# Editing a nanobody against an actinomycete dehydrogenase

The target is a dehydrogenase from Actinomycetes: MTTPHTNPADTPAHTSADTAAGSGVADAVLEPLRAYIRGHATGDPGHFRDAFLPTAHIEGIRDGASVSWPLDEYCALFHGRPAPDEPTRSRRIDSVEVHHTVATATMTLRHGADTFTDVFLLARVDGAWRIANKAYHKHG

The starting binder is a nanobody: QLQLVESGGGLVQAGGSLRLSCTASGSAGAMGWFRQGPGKEREFVAVIGVKTGKAYYVDSVKGRFTISRDNAKNTLYLQMNSLKSEDTAVYYCAAASNGPYAIDYWGKGTRVTVSS

Computed backbone of the complex, before any changes:
Amino acid sequence: MTTPHTNPADTPAHTSADTAAGSGVADAVLEPLRAYIRGHATGDPGHFRDAFLPTAHIEGIRDGASVSWPLDEYCALFHGRPAPDEPTRSRRIDSVEVHHTVATATMTLRHGADTFTDVFLLARVDGAWRIANKAYHKHG
Amino acid sequence: QLQLVESGGGLVQAGGSLRLSCTASGSAGAMGWFRQGPGKEREFVAVIGVKTGKAYYVDSVKGRFTISRDNAKNTLYLQMNSLKSEDTAVYYCAAASNGPYAIDYWGKGTRVTVSS
Repeated sequence: MTTPHTNPADTPAHTSADTAAGSGVADAVLEPLRAYIRGHATGDPGHFRDAFLPTAHIEGIRDGASVSWPLDEYCALFHGRPAPDEPTRSRRIDSVEVHHTVATATMTLRHGADTFTDVFLLARVDGAWRIANKAYHKHG
Repeated sequence: QLQLVESGGGLVQAGGSLRLSCTASGSAGAMGWFRQGPGKEREFVAVIGVKTGKAYYVDSVKGRFTISRDNAKNTLYLQMNSLKSEDTAVYYCAAASNGPYAIDYWGKGTRVTVSS
């Protein structure tokens, strides 16, 4: 049952030592994060719809502006092709903490010259983990 | 390769208005405006989702600036009203192919100077 754990690069940057054992629960909670990564890597918003609850929002702070993207509007920002510099981009799951049917996670994204921290709230709904909300911070 | 060409900058008295334009050679998921004032870092001004037309602004320009787009002409606009001396900057058109995170393309900028 265990997905080989993991985004292979990613041992989450700070996880409990028990995540190395290939827990089926740990693998399952990673799947929406992996789908999120595929959405960014491909530019195909279908992956975000696989990853997020339909009611999710993506919150962000940029240079003193607060933005909030309902999932449908967030998906509309993706036009179905990878970014021109996709081979240089990277995304790393830094931590995952599971609390019964909810979880938190963090991810570092390097997109060109920019670095972002994503913070996720996840929930297990109808037997599947989904991202309930996400907030991001743009560094610099 | 997407190219972005700005126009419409100039000298304007405080309280006045200007409209900036940016013509794009192709499509993107989002487009926006950034600015760099003298001795300052480049800062976000406004963004619009190309498909949705939904717009977001930095707090300091809300109510004064309006971002909009003419999809048929592939042209982005920034209507700037009630200009203040602190709006003096080089204004850059910007585009992101996918998502709001990284800007993939920048214009060369157009200068706006607001005199009191």

Every structure and binding outcome here is a prediction, with no measured affinity behind it. Residues are numbered sequentially along each chain, not by an antibody scheme.

The target's site combines nonpolar surface around Trp69, Tyr74 and Leu77, a loop from Phe78 to Asp85, and a region around His111 and Phe116. Its charges include Arg62, Glu73, Arg89 and Lys134.

Each design is made from, and compared with, the template: the best design so far. Edited residues always belong to the binder, and their contact partners to the target.

## Asn98 to Gln

What does lengthening this amide by one carbon do? The edit is predicted to be deleterious. Asn98 rests against Phe78 and hydrogen-bonds to the backbone of His79 and Arg81. The design cannot be placed reliably on the target, so what Gln does instead is unknown.

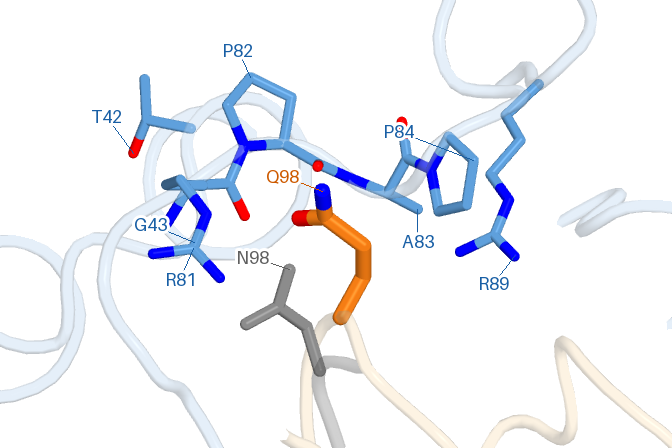
Asn98 to Gln, overlaid on the template's pose, with the old side chain gray, the new one orange and target residues, including Arg81 and Pro84, blue. Here and below, any dashes link polar atoms that lie close in one sampled model; only those that persist from model to model count as bonds in the text.

## Ala102 to His

How does an imidazole fare in place of a methyl group? It is predicted to be beneficial, and this design becomes the template. Ala102 touches only His111. Histidine keeps that contact, reaches Asp114 and Phe116, and hydrogen-bonds to Asp114 and the His111 backbone, which plausibly explains the gain.

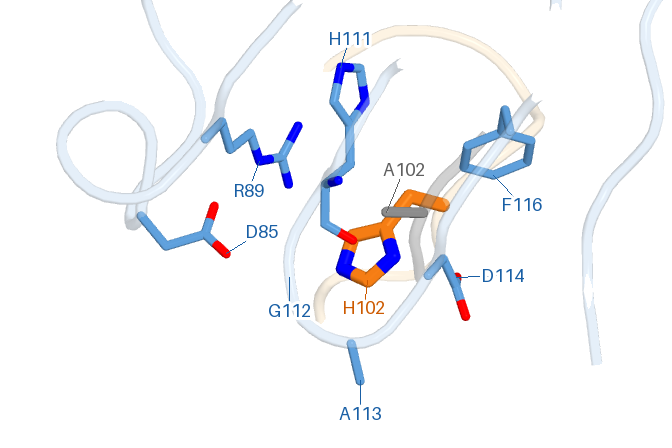
Ala102 to His beside target His111, Asp114 and Phe116.

## His102 to Ser

Can a smaller polar residue do the same job? Serine is predicted to be deleterious. It touches and hydrogen-bonds to His111 but loses Asp114 and Phe116, suggesting that reach matters as well as polarity.

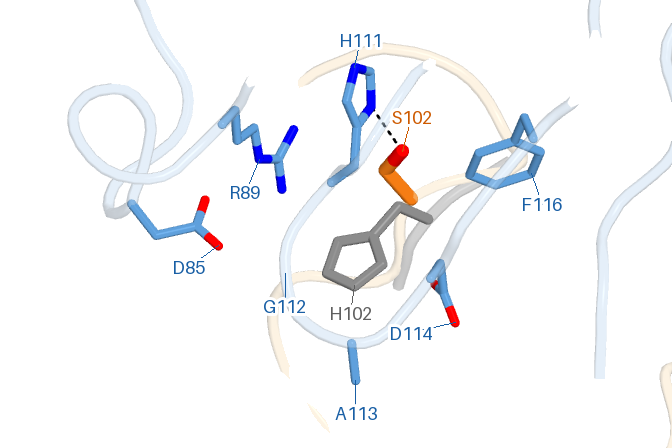
His102 to Ser beside target His111, Asp114 and Phe116.

## Tyr56 to Arg, Pro100 to Leu and Asp104 to Trp

What follows from changing these three contact residues together? The combination is predicted to be strongly deleterious. In the template, Tyr56 and Pro100 lie against Trp69, and Asp104 forms a salt bridge with Arg89. No dependable binding arrangement emerges, and no single edit can be blamed.

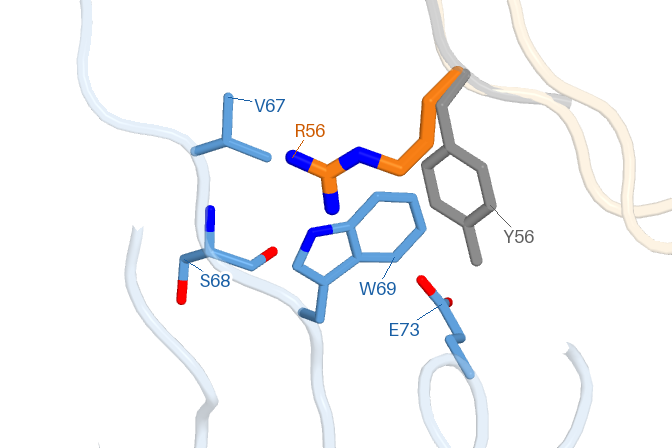
Tyr56 to Arg, overlaid on the template's pose, near target Trp69 and Glu73.

## Tyr105 to Leu

Can an aliphatic side chain replace this ring? The swap is predicted to be strongly deleterious. Tyr105 sits against Pro84, and aromatic faces often pair well with proline rings. Leucine may lose that fit, although its design has no trustworthy placement to inspect.

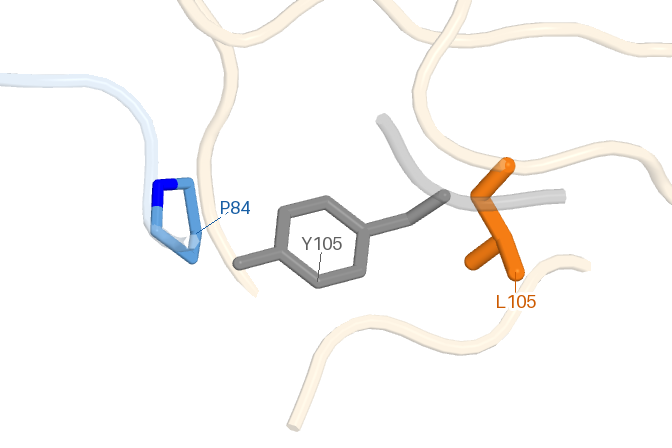
Tyr105 to Leu beside target Pro84.

## Lys54 to Arg

Does the kind of positive side chain matter? Arginine is predicted to be beneficial and is carried forward. Lys54 only grazes Glu73 in the template, whereas Arg54 forms a salt bridge with it and lies against Trp69 and Pro70. Its flat guanidinium group probably suits this mix of charge and rings.

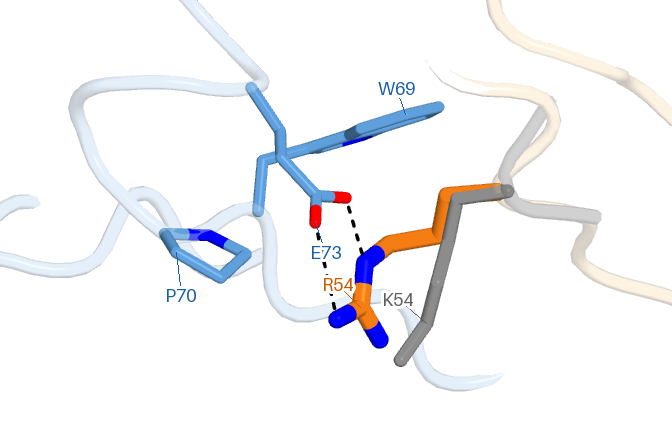
Lys54 to Arg near target Trp69, Pro70 and Glu73, with the old binder overlaid on the new pose.

## Ser97 to Glu, Tyr101 to Glu and Ile103 to Phe

What do two acids and a phenyl ring bring to the binder's CDR3 loop? Together they are predicted to be beneficial, and all enter the template. Where Ser97 made glancing contacts, Glu97 hydrogen-bonds to His79 and pairs with Arg81. Glu101 trades tyrosine's hydrogen bonds to Tyr36 and Lys134 for a Tyr74 hydrogen bond and a Lys134 salt bridge. Phe103 brushes Arg62, where isoleucine had no steady partner. Charge matching may explain the shared gain.

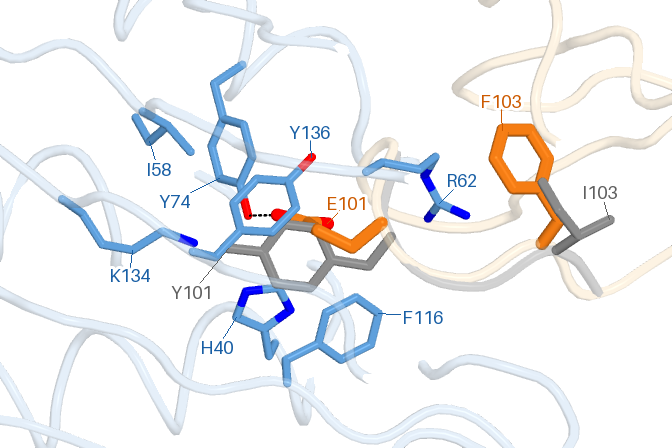
Tyr101 to Glu and Ile103 to Phe near target Arg62, Tyr74 and Lys134.

## Tyr56 to Leu and Asp104 to Trp

How do more hydrophobic side chains fare here? The pair is predicted to be strongly deleterious. Leu56 still touches Trp69 but lacks tyrosine's hydrogen bond to the Ser68 backbone. Trp104 meets Arg62, giving up Pro84 and the Arg89 salt bridge. Either edit could be responsible.

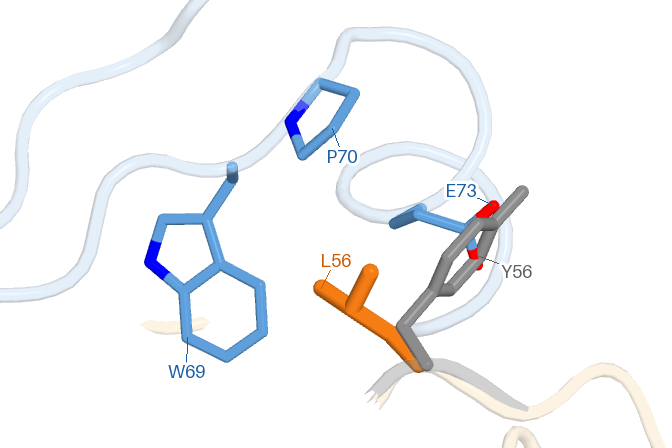
Tyr56 to Leu near target Trp69, Pro70 and Glu73, with the old binder overlaid on the new pose.

## Pro100 to Val

Is proline's ring needed? Valine is predicted to be neutral, so the template keeps proline. Both touch Trp69 and Leu77, though valine loses Tyr74. A compact nonpolar side chain seems sufficient.

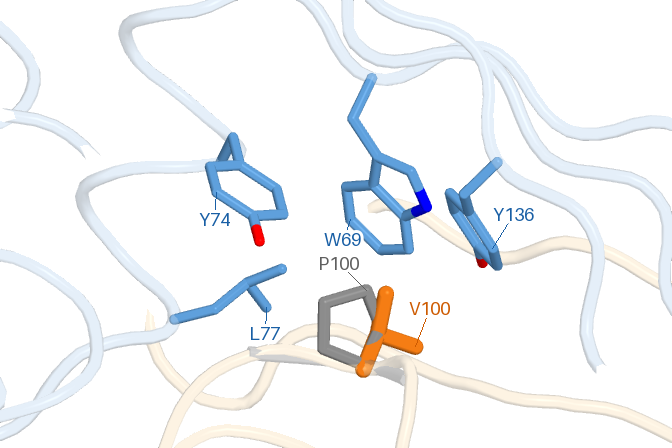
Pro100 to Val among target Trp69, Tyr74 and Leu77.

## Asp104 to Lys

What happens when this charge is reversed? The reversal is predicted to be deleterious. Asp104 sits near the like-charged Asp85, but it also pairs with Arg89 and touches Pro84. Lysine finds no lasting partner, so the lost contacts apparently outweigh any relief from repulsion.

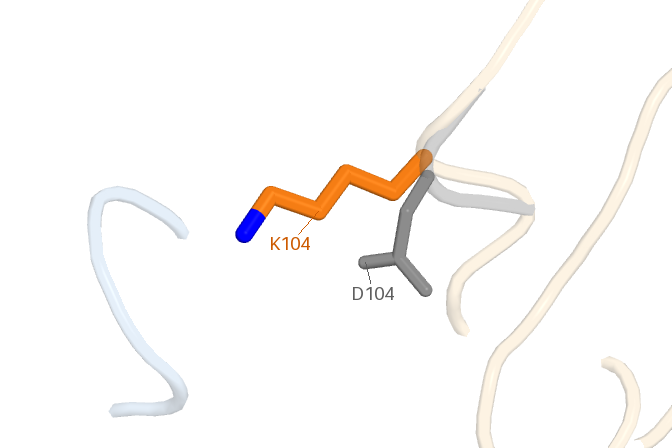
Asp104 to Lys, with the old binder overlaid on the new pose and no target residue near enough to draw.

## Gly29 to Ile, Pro100 to Glu and Tyr105 to Phe

What comes of adding bulk, adding an acid and removing a hydroxyl? This design is predicted to be strongly deleterious. Ile29 firms up glycine's faint contacts with Leu77 and His79, and Glu100 gains an Arg62 salt bridge. However, position 100 loses Tyr74 and puts charge against nonpolar Leu77, while Phe105 leaves Pro84. New contacts alone do not guarantee a better prediction.

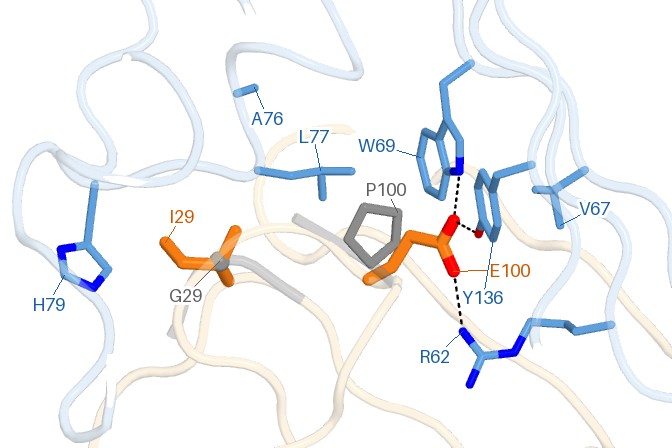
Pro100 to Glu and Gly29 to Ile near target Arg62, Trp69, Leu77 and His79.

## His102 to Leu and Tyr105 to Met

Can nonpolar chains stand in for both rings? The result is predicted to be deleterious. Leu102 touches Asp114 and Lys138 without histidine's hydrogen bonds, and Met105 loses Pro84. Both losses may contribute.

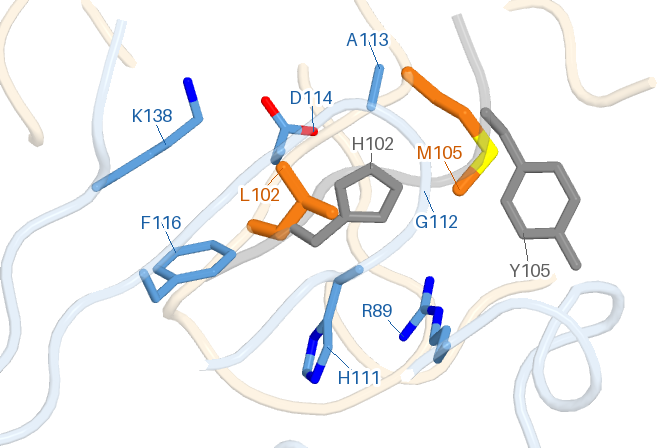
His102 to Leu and Tyr105 to Met, with target His111, Asp114 and Lys138.

## Glu101 to Tyr

What does restoring tyrosine alone do? It is predicted to be neutral, and Glu101 stays. Tyrosine replaces the Lys134 salt bridge with hydrogen bonds to Tyr36, Asp118 and Lys134, still touching Phe116 and Tyr136. The earlier three-edit gain may therefore owe more to Glu97, Phe103 or both.

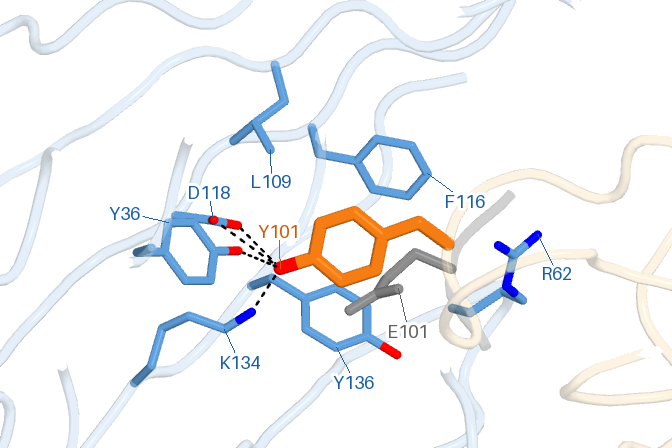
Glu101 to Tyr among target Tyr36, Asp118 and Lys134.

## Asn98 to His

How does a polar ring compare with the amide? Histidine is predicted to be deleterious here. It hydrogen-bonds to the backbone from Arg81 to Ala83 but gives up asparagine's contacts with Phe78 and His79. The binder's Glu97 also loses His79 and Pro84, so the cost may extend to a neighbor.

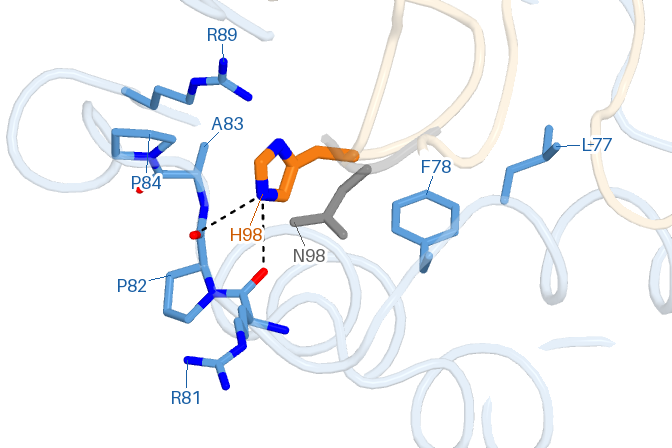
Asn98 to His near target Phe78, Arg81, Pro82 and Ala83.

## Gly49 to Asp and Asp104 to Glu

What if one acid is added and another lengthened? These edits are predicted to be strongly deleterious. Gly49 only skims Trp69 and Leu77, while Asp49 presses a charged side chain against Leu77, probably a poor match. Glu104 keeps the Arg89 salt bridge but loses Pro84. Their effects cannot be separated.

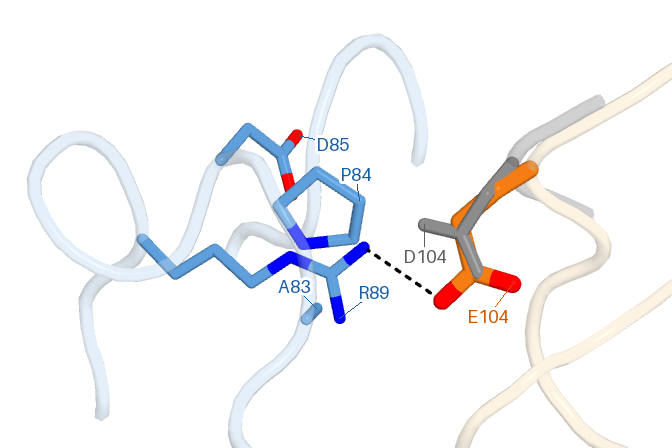
Asp104 to Glu near target Pro84, Asp85 and Arg89.

## Asn98 to Asp and Gly99 to Glu

How does the site receive adjacent acids? They are predicted to be strongly deleterious. Asn98 and Gly99 both hydrogen-bond to the target's backbone, glycine through its own main chain to Leu77. The new design's placement is too uncertain for contacts to explain the result.

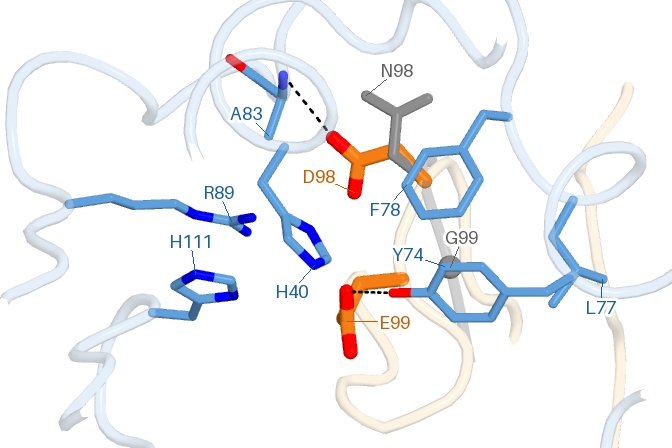
Asn98 to Asp and Gly99 to Glu near target Leu77 and Phe78.

## Gly99 to Tyr

Is there room for a large ring here? The edit is predicted to be deleterious. Tyr99 keeps the backbone bond to Leu77 and adds packing against Arg62, Trp69 and Leu77. Meanwhile the binder's Phe44 loses its Arg62 contact and Asp63 hydrogen bond, suggesting that the bulk displaces other interactions.

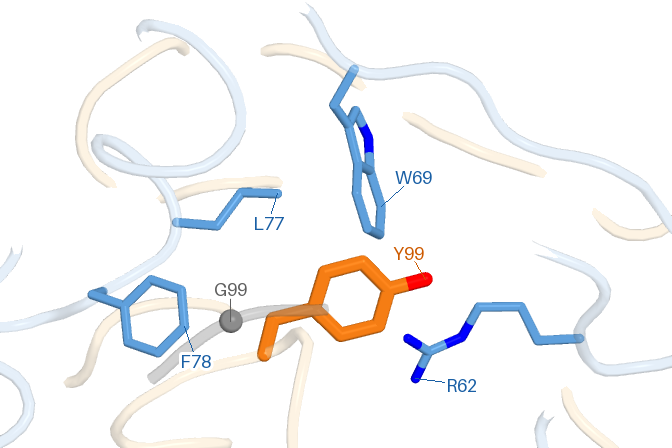
Gly99 to Tyr among target Arg62, Trp69 and Leu77.

## Tyr56 to Gly and Asn98 to Glu

What happens when a ring is removed and an amide becomes a longer acid? The pair is predicted to be beneficial, and both edits are kept. Gly56 gives up tyrosine's hold on Val67 to Trp69, while the binder's Val47 now meets Val67 and Trp69. Glu98 retains Phe78 and the His79 backbone bond, and lies against Arg81 instead of bonding to its backbone. Repacking or the nearby positive charge may help, but neither edit is tested alone.

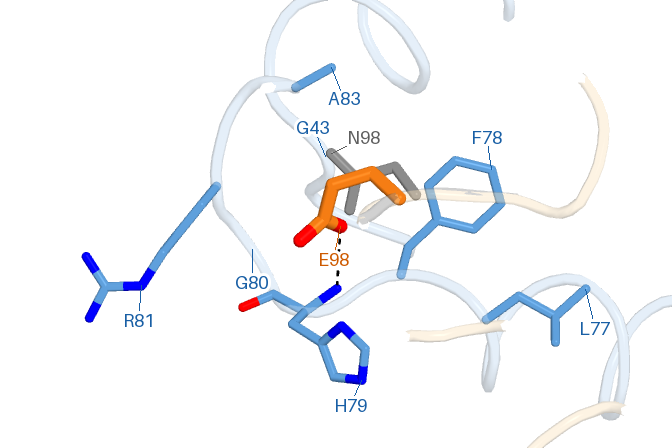
Asn98 to Glu near target Phe78, His79 and Arg81.

## The resulting design

The best design carries Lys54 to Arg, Tyr56 to Gly, Ser97 to Glu, Asn98 to Glu, Tyr101 to Glu, Ala102 to His and Ile103 to Phe. Together these are predicted to be strongly beneficial relative to the start.

Its sequence is: QLQLVESGGGLVQAGGSLRLSCTASGSAGAMGWFRQGPGKEREFVAVIGVKTGRAGYVDSVKGRFTISRDNAKNTLYLQMNSLKSEDTAVYYCAAAEEGPEHFDYWGKGTRVTVSS

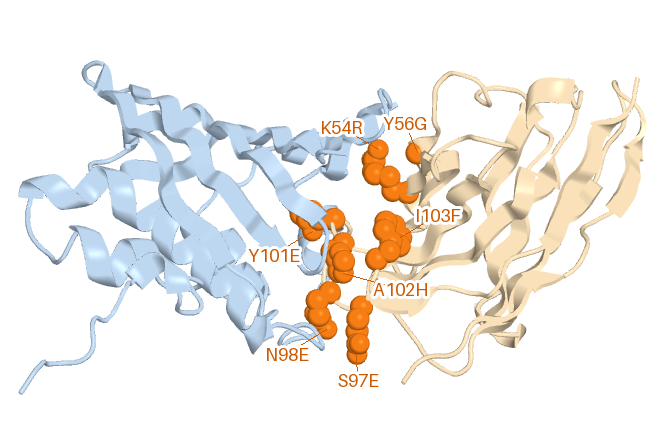
The whole final complex, with the target pale blue, the binder pale orange and side chains that differ from the start as orange spheres.

## What this target wants

The predictions favor an interface carried mainly by binder positions 97 to 105, supported by Phe44 against target Arg62 to Val67 and Arg54 paired with target Glu73. Single edits support His102 for hydrogen bonds to target His111 and Asp114, Asp104 for pairing with target Arg89, and Tyr105 against target Pro84.

Binder position 100 accepts compact, nonpolar Pro or Val, and 101 accepts Glu or Tyr, both of which reach target Lys134. Glu97 and Glu98, beside target His79 and Arg81, are favored only as parts of combinations, as are Gly56 and Phe103.

In the binder, the predictions discourage bulk at Gly99, Gln or His at 98, Ser at 102, Lys at 104 and Leu at 105. Acids at 49, 99 or 100, near target Leu77, also merit caution, though each is tested only alongside other edits.